Researcher: An arginine sits at the heart of this site, met by both helices of a 64-residue minibinder. It belongs to the target, aminopyrimidine aminohydrolase from a Chloroflexota bacterium.

Target: MGLSNRLRKQSDGIWRKILAHPFVRGLGDGSLTLDRFTFYLRQDYLFLIEYARVLAVAAAKAPDLGGMARFGQLMHATLTEEMELHRRHCAGFGLTASDLEQTRMARATSAYSQFLLATAYGGGVREIAAALLPCQWGYAEIGLHLAATGDTSEANPYAQWIGAYSAPEFQELADWLKGYLDDHTRRISLDERRRLEHLYRAGSRHEYLFWDMAYRKESWPV

Starting binder: FRLFFAKSKKERLEAYAYIFQRMLIHLKKLIEEAKEAGNKKDYEKYEKYFKGYEKQLEEVEKEL

The two are predicted to dock like this:
Amino acid sequence: MGLSNRLRKQSDGIWRKILAHPFVRGLGDGSLTLDRFTFYLRQDYLFLIEYARVLAVAAAKAPDLGGMARFGQLMHATLTEEMELHRRHCAGFGLTASDLEQTRMARATSAYSQFLLATAYGGGVREIAAALLPCQWGYAEIGLHLAATGDTSEANPYAQWIGAYSAPEFQELADWLKGYLDDHTRRISLDERRRLEHLYRAGSRHEYLFWDMAYRKESWPV
Amino acid sequence: FRLFFAKSKKERLEAYAYIFQRMLIHLKKLIEEAKEAGNKKDYEKYEKYFKGYEKQLEEVEKEL
């Protein structure tokens, strides 16, 4: 069994909570309010800027041309394709580009971004892949889950969200990162394995907290 | 959103148009529900969103 599947198994409790979270369920059945979805989009936009930086560092630290190319591809797609959709959605809600750029990063968004950046600058490609995997693979799992259990009809305004993350193209990206981690961890010390276990679990906790933050529309108490 | 990796510009714009059309249909329902419930705050909010998404759909269609 490769390391990626072991990591997921060890964090199964967290992922059950993610799949049961009212934000995720609301995407599935169409009940998620637009205010919560808008809050999520604004925070995710800020997060994706830092996610792209992490992908750039991963590309720079990848020891193989395949990894360099794929991490670079993901960075470019994030900056050009994904963030464009976020801007257009926000404009639909009456938010200008300036409003989006001036969004205050919520505590959960800041913590997750800093966790990924610290991992990227302080570790190697193994650590980066383990820390990214909860986001990249987690969205693929949520997509498949909601495609199987949710409302994929035109009645659900979030059906396209479900379709995108359950699509073979996105599933392939998740599978690639799982395989990449497995290939780069065939021979590691126990200490290295425990470090990667910690990073994957921490990333999984940050995924949960991000959904929870968006659902509660969390603000700074100070 | 991590939607449309490695898609052509045309394919991305077509997906955007589809997404915005779906949102307009949903907003129409929300506006009607707010009207029936007498919820003026929600009615005005969703009307504003509807106009915003109409504009975004028009912009996407012009780029196609």
């Amino acid at each position: 069994m490769g390391l990626s599947n072991r990591l997921r198994k060890q964090s199964d409790g967290i992922w059950r909570k993610i799949l049961a979270h009212p934000f995720v369920r609301g995407l599935g059945d169409g009940s998620l309010t637009l205010d919560r979805f808008t809050f999520y989009l604004r925070q995710d936009y800020l997060f994706l800027i830092e996610y792209a930086r992490v992908l750039a560092v991963a590309a720079a630290k990848a020891p193989d041309l395949g990894g360099m190319a794929r991490f670079g591809q993901l960075m470019h797609a994030t900056l050009t394709e994904e963030m464009e959709l976020h801007r257009r959605h926000c404009a639909g809600f009456g938010l200008t580009a300036s409003d989006l750029e001036q969004t205050r990063m919520a505590r959960a968004t800041s913590a997750y971004s800093q966790f990924l950046l610290a991992t990227a600058y302080g570790g190697g490609v193994r650590e980066i892949a383990a820390a990214l995997l909860p986001c990249q693979w987690g969205y693929a799992e949520i997509g498949l889950h909601l495609a199987a259990t949710g409302d994929t009809s035109e009645a659900n305004p979030y059906a396209q969200w479900i379709g995108a993350y359950s699509a073979p193209e996105f599933q392939e990206l998740a599978d690639w990162l799982k395989g990449y981690l497995d290939d780069h961890t065939r021979r590691i010390s126990l200490d290295e394995r425990r470090r990667l276990e910690h990073l994957y679990r921490a990333g999984s906790r940050h995924e949960y907290l991000f959904w929870d933050m968006a659902y509660r529309k969390e603000s700074w108490p100070v | 959103f991590r939607l449309f990796f490695a898609k052509s510009k045309k394919e991305r714009l077509e997906a955007y148009a589809y997404i915005f059309q779906r949102m307009l249909i949903h907003l129409k329902k929300l506006i009607e529900e707010a009207k029936e419930a007498g919820n003026k705050k929600d009615y005005e909010k969703y009307e504003k969103y509807f106009k915003g998404y109409e504009k975004q759909l028009e912009e996407v269609e012009k780029e196609l």

Modeller: That is target R88. Every gain, loss or unchanged result here, like every structure, is a computed estimate rather than a measurement. Each design is built on the best so far, the template.

Researcher: What does Y49V do? Binder Y49, in helix 2, rests against target F93.

Modeller: The design is predicted to bind much more weakly, with no reliable placement on the target. Valine probably cannot reproduce the contact between the two rings.

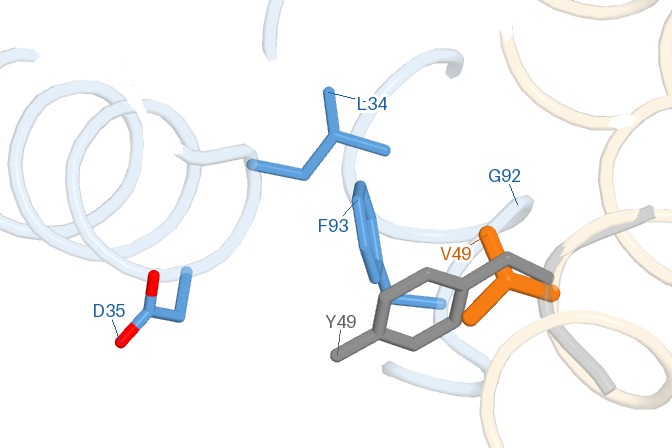
Y49V near target L34 and F93, with the old side chain gray, the new one orange and target residues blue. Here and below, any dashes link polar atoms that lie close in one sampled model; the discussion ignores those that don't recur across predictions.

Researcher: And R22H? Binder R22, in helix 1, forms a salt bridge with target E154.

Modeller: Predicted affinity is about the same. Histidine touches E154 without the bridge, suggesting that the charge pair adds little.

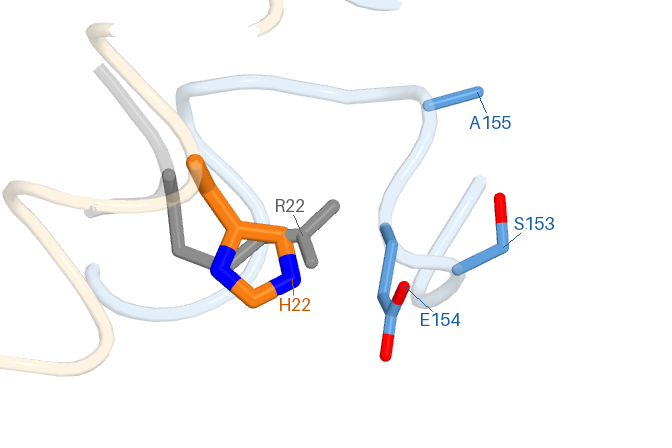
R22H beside target S153, E154 and A155.

Researcher: F1P+R22A changes that arginine and binder F1, a loop residue lying among target F37, L41, L85, H86, H89 and W161.

Modeller: Predicted affinity hardly moves. Proline finds no lasting contact and alanine only grazes target E154, which binder Y18 now touches. The contacts do not explain why losing the ring costs so little.

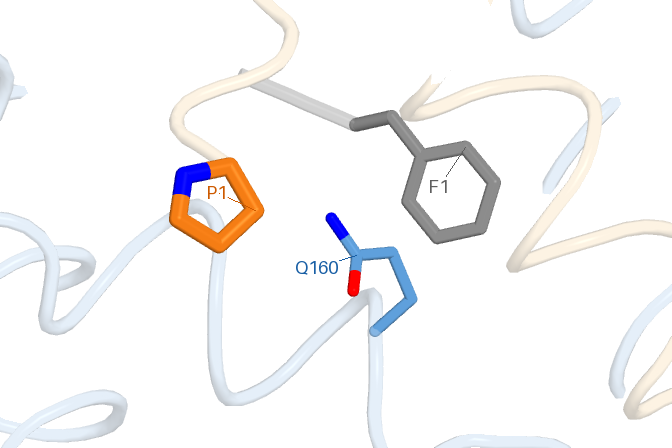
F1P with target Q160, the old binder overlaid on the new pose.

Researcher: What about R22N+Q56D? Besides the arginine at target E154, it replaces binder Q56, which meets target A91.

Modeller: Predicted affinity is far lower, and the pose is uncertain. Earlier tolerance at position 22 casts suspicion on the aspartate, but neither replacement is isolated.

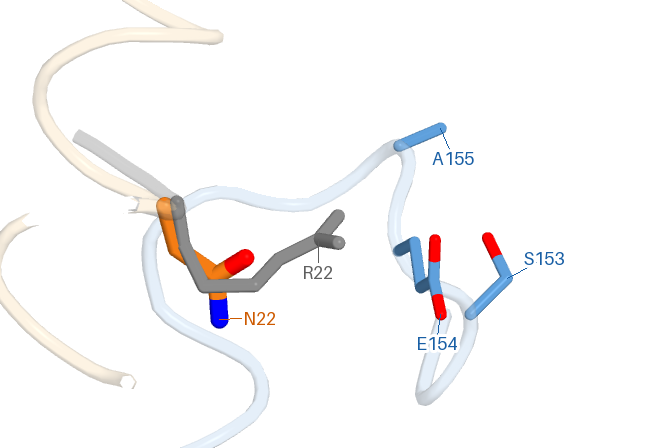
R22N overlaid on the earlier pose, near target S153 and E154.

Researcher: F20E replaces a helix 1 ring that lies against target L85, R88 and H89.

Modeller: It is predicted to bind much more weakly. Glutamate forms a salt bridge with R88, but the binder shifts, its F1 leaving target W161 and its F5 leaving target L74. A charge pair apparently cannot substitute for nonpolar packing here.

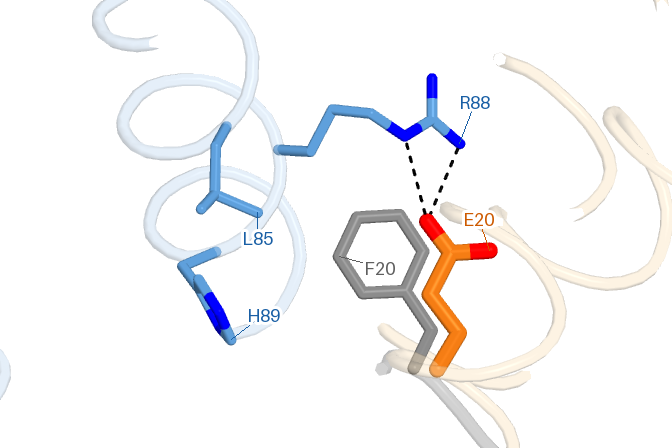
F20E beside target L85, R88 and H89.

Researcher: How does L3M+F4Y+K48Q fare? Binder L3 contacts target A164, while F4 only brushes target E81, and K48 the stretch around target F93.

Modeller: Predicted affinity is essentially unchanged. Methionine reaches target F170, tyrosine meets target L85, and glutamine skims target G92. The loop seems to trade comparable contacts.

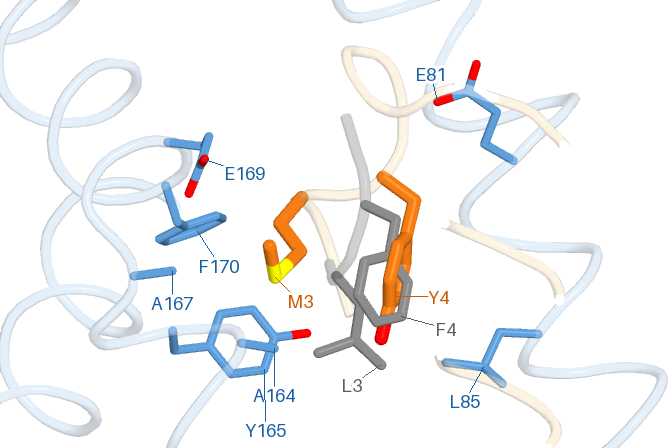
F4Y and L3M near target E81, L85, A164 and F170.

Researcher: And I19H+V60W? Binder I19 touches target L85 and Q160, and binder V60 touches target R88.

Modeller: This design is predicted to bind far more weakly and has no dependable pose. Polarity at 19 or bulk at 60 could be responsible.

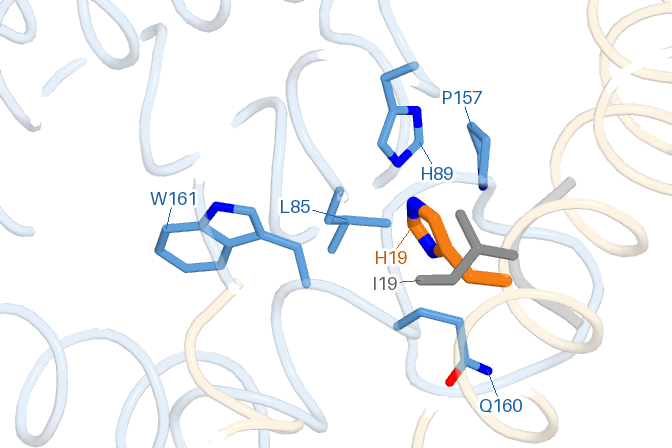
I19H among target L85, H89 and Q160.

Researcher: In A6R+M23I+V60Y, the alanine grazes target E81, the methionine meets target L34, and the valine meets target R88.

Modeller: Predicted affinity is much lower, and the placement is unresolved. A large ring at 60 is again a suspect, though either companion could contribute.

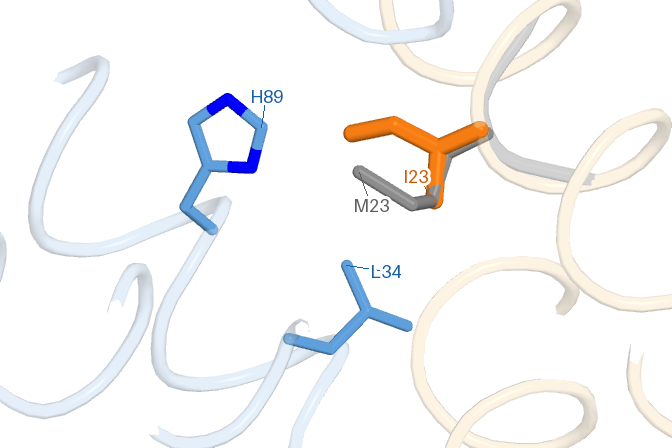
M23I overlaid on the earlier pose, near target L34 and H89.

Researcher: What of F20L+M23Y? It changes the ring against target L85, R88 and H89, and the methionine against target L34.

Modeller: It is predicted to bind much more weakly, with no trustworthy pose. Both positions stay largely hydrophobic, so shape may matter at one or both.

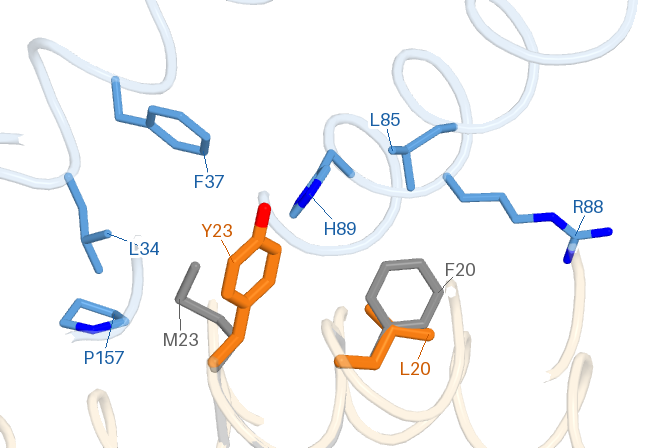
F20L and M23Y overlaid on the earlier pose, near target L34, L85, R88 and H89.

Researcher: And Y53F? Binder Y53 lies against target H89, G92 and F93, and hydrogen-bonds to the side chain and backbone of H89.

Modeller: It is predicted to bind more tightly and replaces the starting design as the template. Phenylalanine keeps the packing without the hydrogen bonds, while binder F20 loses target L85. A hydroxyl must shed water to enter an interface, and these bonds perhaps do not repay that cost.

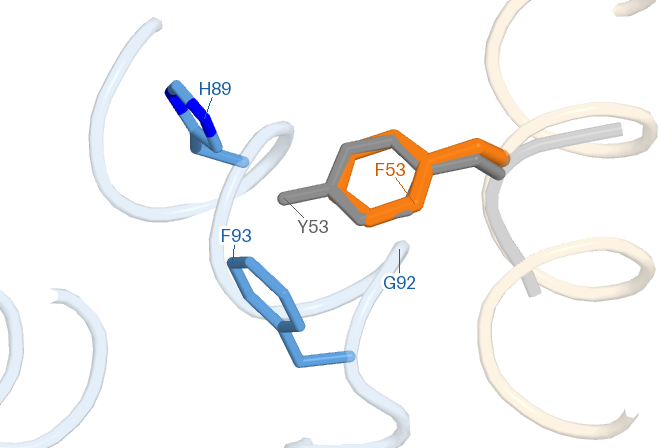
Y53F beside target H89, G92 and F93.

Researcher: What about L3V+F4M+R22Y? In this template, binder L3 touches target L85 and A164, and its backbone bonds to target E82. Binder F4 brushes target E81, and R22 makes a salt bridge and hydrogen bond with target E154.

Modeller: Predicted affinity is higher, and all three replacements carry forward. Valine meets target T78, methionine makes only glancing contacts, and tyrosine spreads across target S153, E154, A159 and Q160. Binder F5, M23 and I25 gain target Q73, P157 and E154, respectively. The tyrosine's broader coverage may help, but its share cannot be separated.

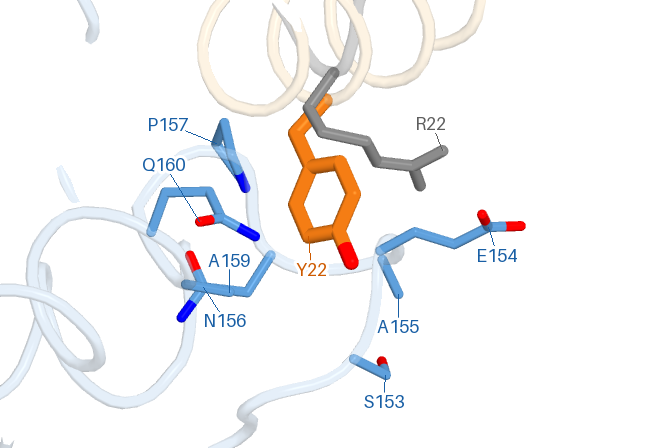
R22Y near target S153, E154, A159 and Q160.

Researcher: F1Y+Y22K+Y49N changes that tyrosine, the one against target F93, and binder F1. By now F1 occupies a different pocket, lined by target D44, F47, L48, C135 and Y139, with its backbone bonded to target Y40 and D44.

Modeller: Predicted affinity is far lower. Binder Y1 sits back by target F37 and W161. Lysine keeps only target E154 and Q160, and asparagine still touches F93. Leaving the pocket or losing either ring could explain the drop.

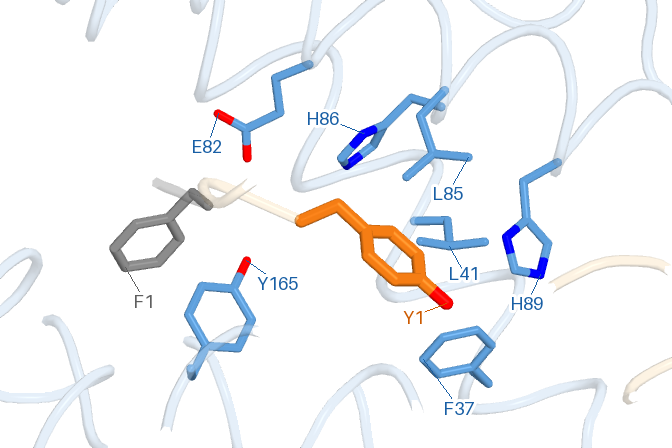
F1Y near target F37, L85, H89 and Y165, the old binder overlaid on the new pose.

Researcher: And M4F? Binder M4 only skims target A77, E81, E82 and L173.

Modeller: It is predicted to bind about as tightly, so methionine stays. The ring reaches target A164 and F170, but position 4 seems permissive.

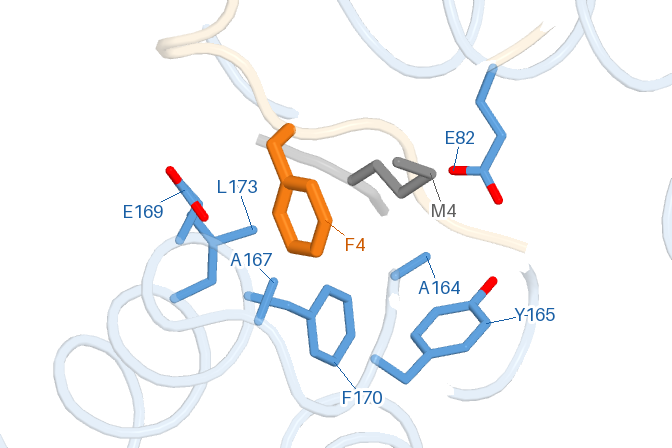
M4F near target E82, A164 and F170.

Researcher: F1K+R2G replaces the ring in the target's D44 pocket and binder R2, which forms salt bridges with target D44 and E82 and touches target Y139, Y165 and F170.

Modeller: The design is predicted to bind more tightly and becomes the template. Lysine takes over the D44 bridge and lies along target Y51, C135, Y139 and F170, its backbone bonding to target T78, E82 and Q136. Glycine's backbone also bonds to E82, and binder V3 gains target A164 and Y165. Lysine's long stem and positive tip plausibly suit this acidic, aromatic pocket, and glycine may let the chain bend into it. The credit belongs to the pair.

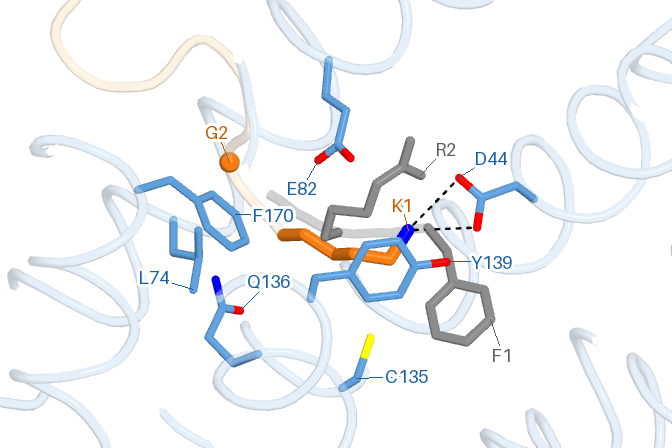
F1K and R2G near target D44, E82 and Y139, the old binder overlaid on the new pose.

Researcher: What does V60E do? Binder V60 now only grazes target R88.

Modeller: Predicted affinity is much lower, and no reliable pose emerges. So slight a contact does not explain this. Valine may support the binder's own helix packing.

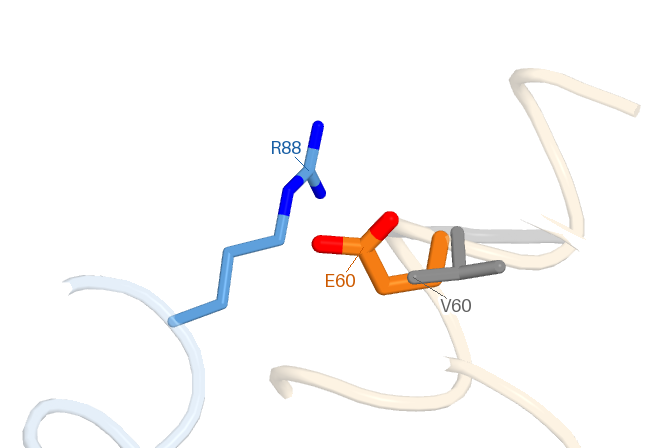
V60E overlaid on the earlier pose, beside target R88.

Researcher: And I19Y+Y22H+E63D? Binder I19 touches target Q160, Y22 covers the patch around target E154, and E63 forms a salt bridge with target R88.

Modeller: It is predicted to bind far more weakly. Yet the new tyrosine adds target L85 and H89, and aspartate keeps the bridge. Histidine touches only E154, so lost coverage may contribute, though no replacement is isolated.

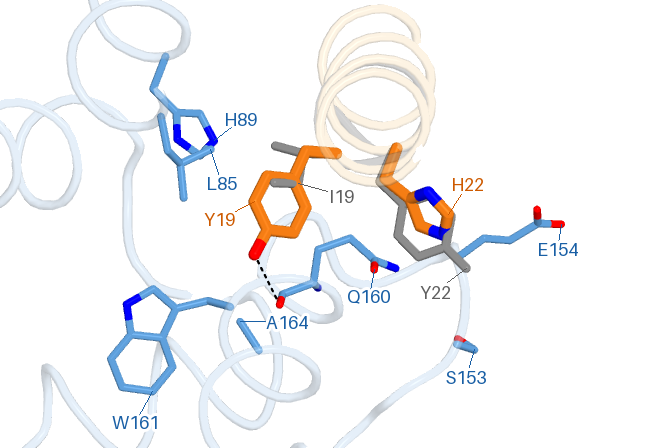
Y22H and I19Y near target L85, H89, E154 and Q160.

Researcher: K1F+G2A+Y22N changes the lysine paired with target D44, the glycine bonded to target E82, and the tyrosine over target E154.

Modeller: Predicted affinity is lower. Phenylalanine occupies the pocket without the salt bridge, alanine loses the backbone bond, and asparagine reaches only E154. Any of these losses could matter.

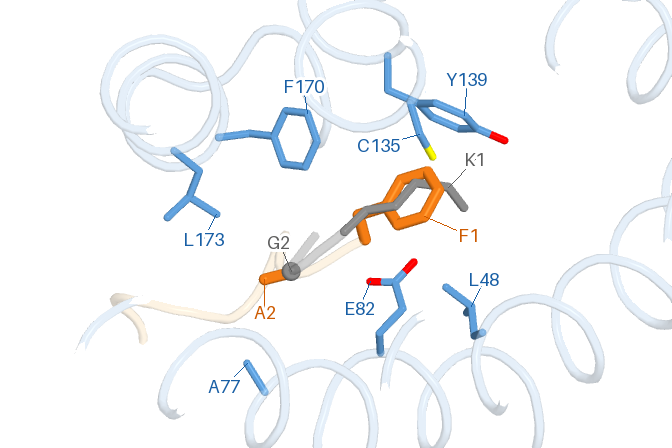
K1F and G2A near target L48, E82, Y139 and F170.

Researcher: Which design is best overall?

Modeller: The one carrying F1K+R2G+L3V+F4M+R22Y+Y53F. It is predicted to bind much more tightly than the start, with a confidently modelled interface.

Final binder: KGVMFAKSKKERLEAYAYIFQYMLIHLKKLIEEAKEAGNKKDYEKYEKYFKGFEKQLEEVEKEL

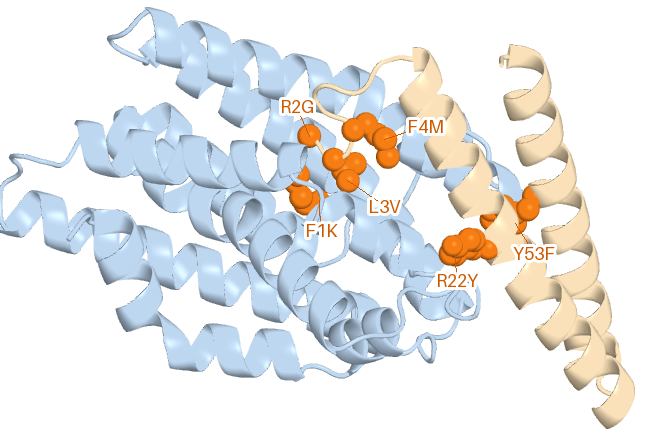
The whole final complex, with the target pale blue, the binder pale orange and side chains that differ from the start as orange spheres.

Researcher: So what does this target want from a binder?

Modeller: The predictions favor lysine followed by glycine at binder positions 1 and 2, serving target D44 and E82. They favor phenylalanine over tyrosine at 53, against target H89, G92 and F93. Tyrosine at 22, spanning target E154 and Q160, is also preferred, though that evidence comes from combined replacements.

They also favor keeping binder F20 by target R88, binder Y49 on target F93, and valine at 60, while position 4 accepts several large side chains. Avoid shrinking 49 to valine or putting glutamate at 20 or 60, however inviting the nearby arginine looks. Large rings at 60 and replacements at 19 or 23 deserve caution, since they appear only in combinations with much lower predicted affinity.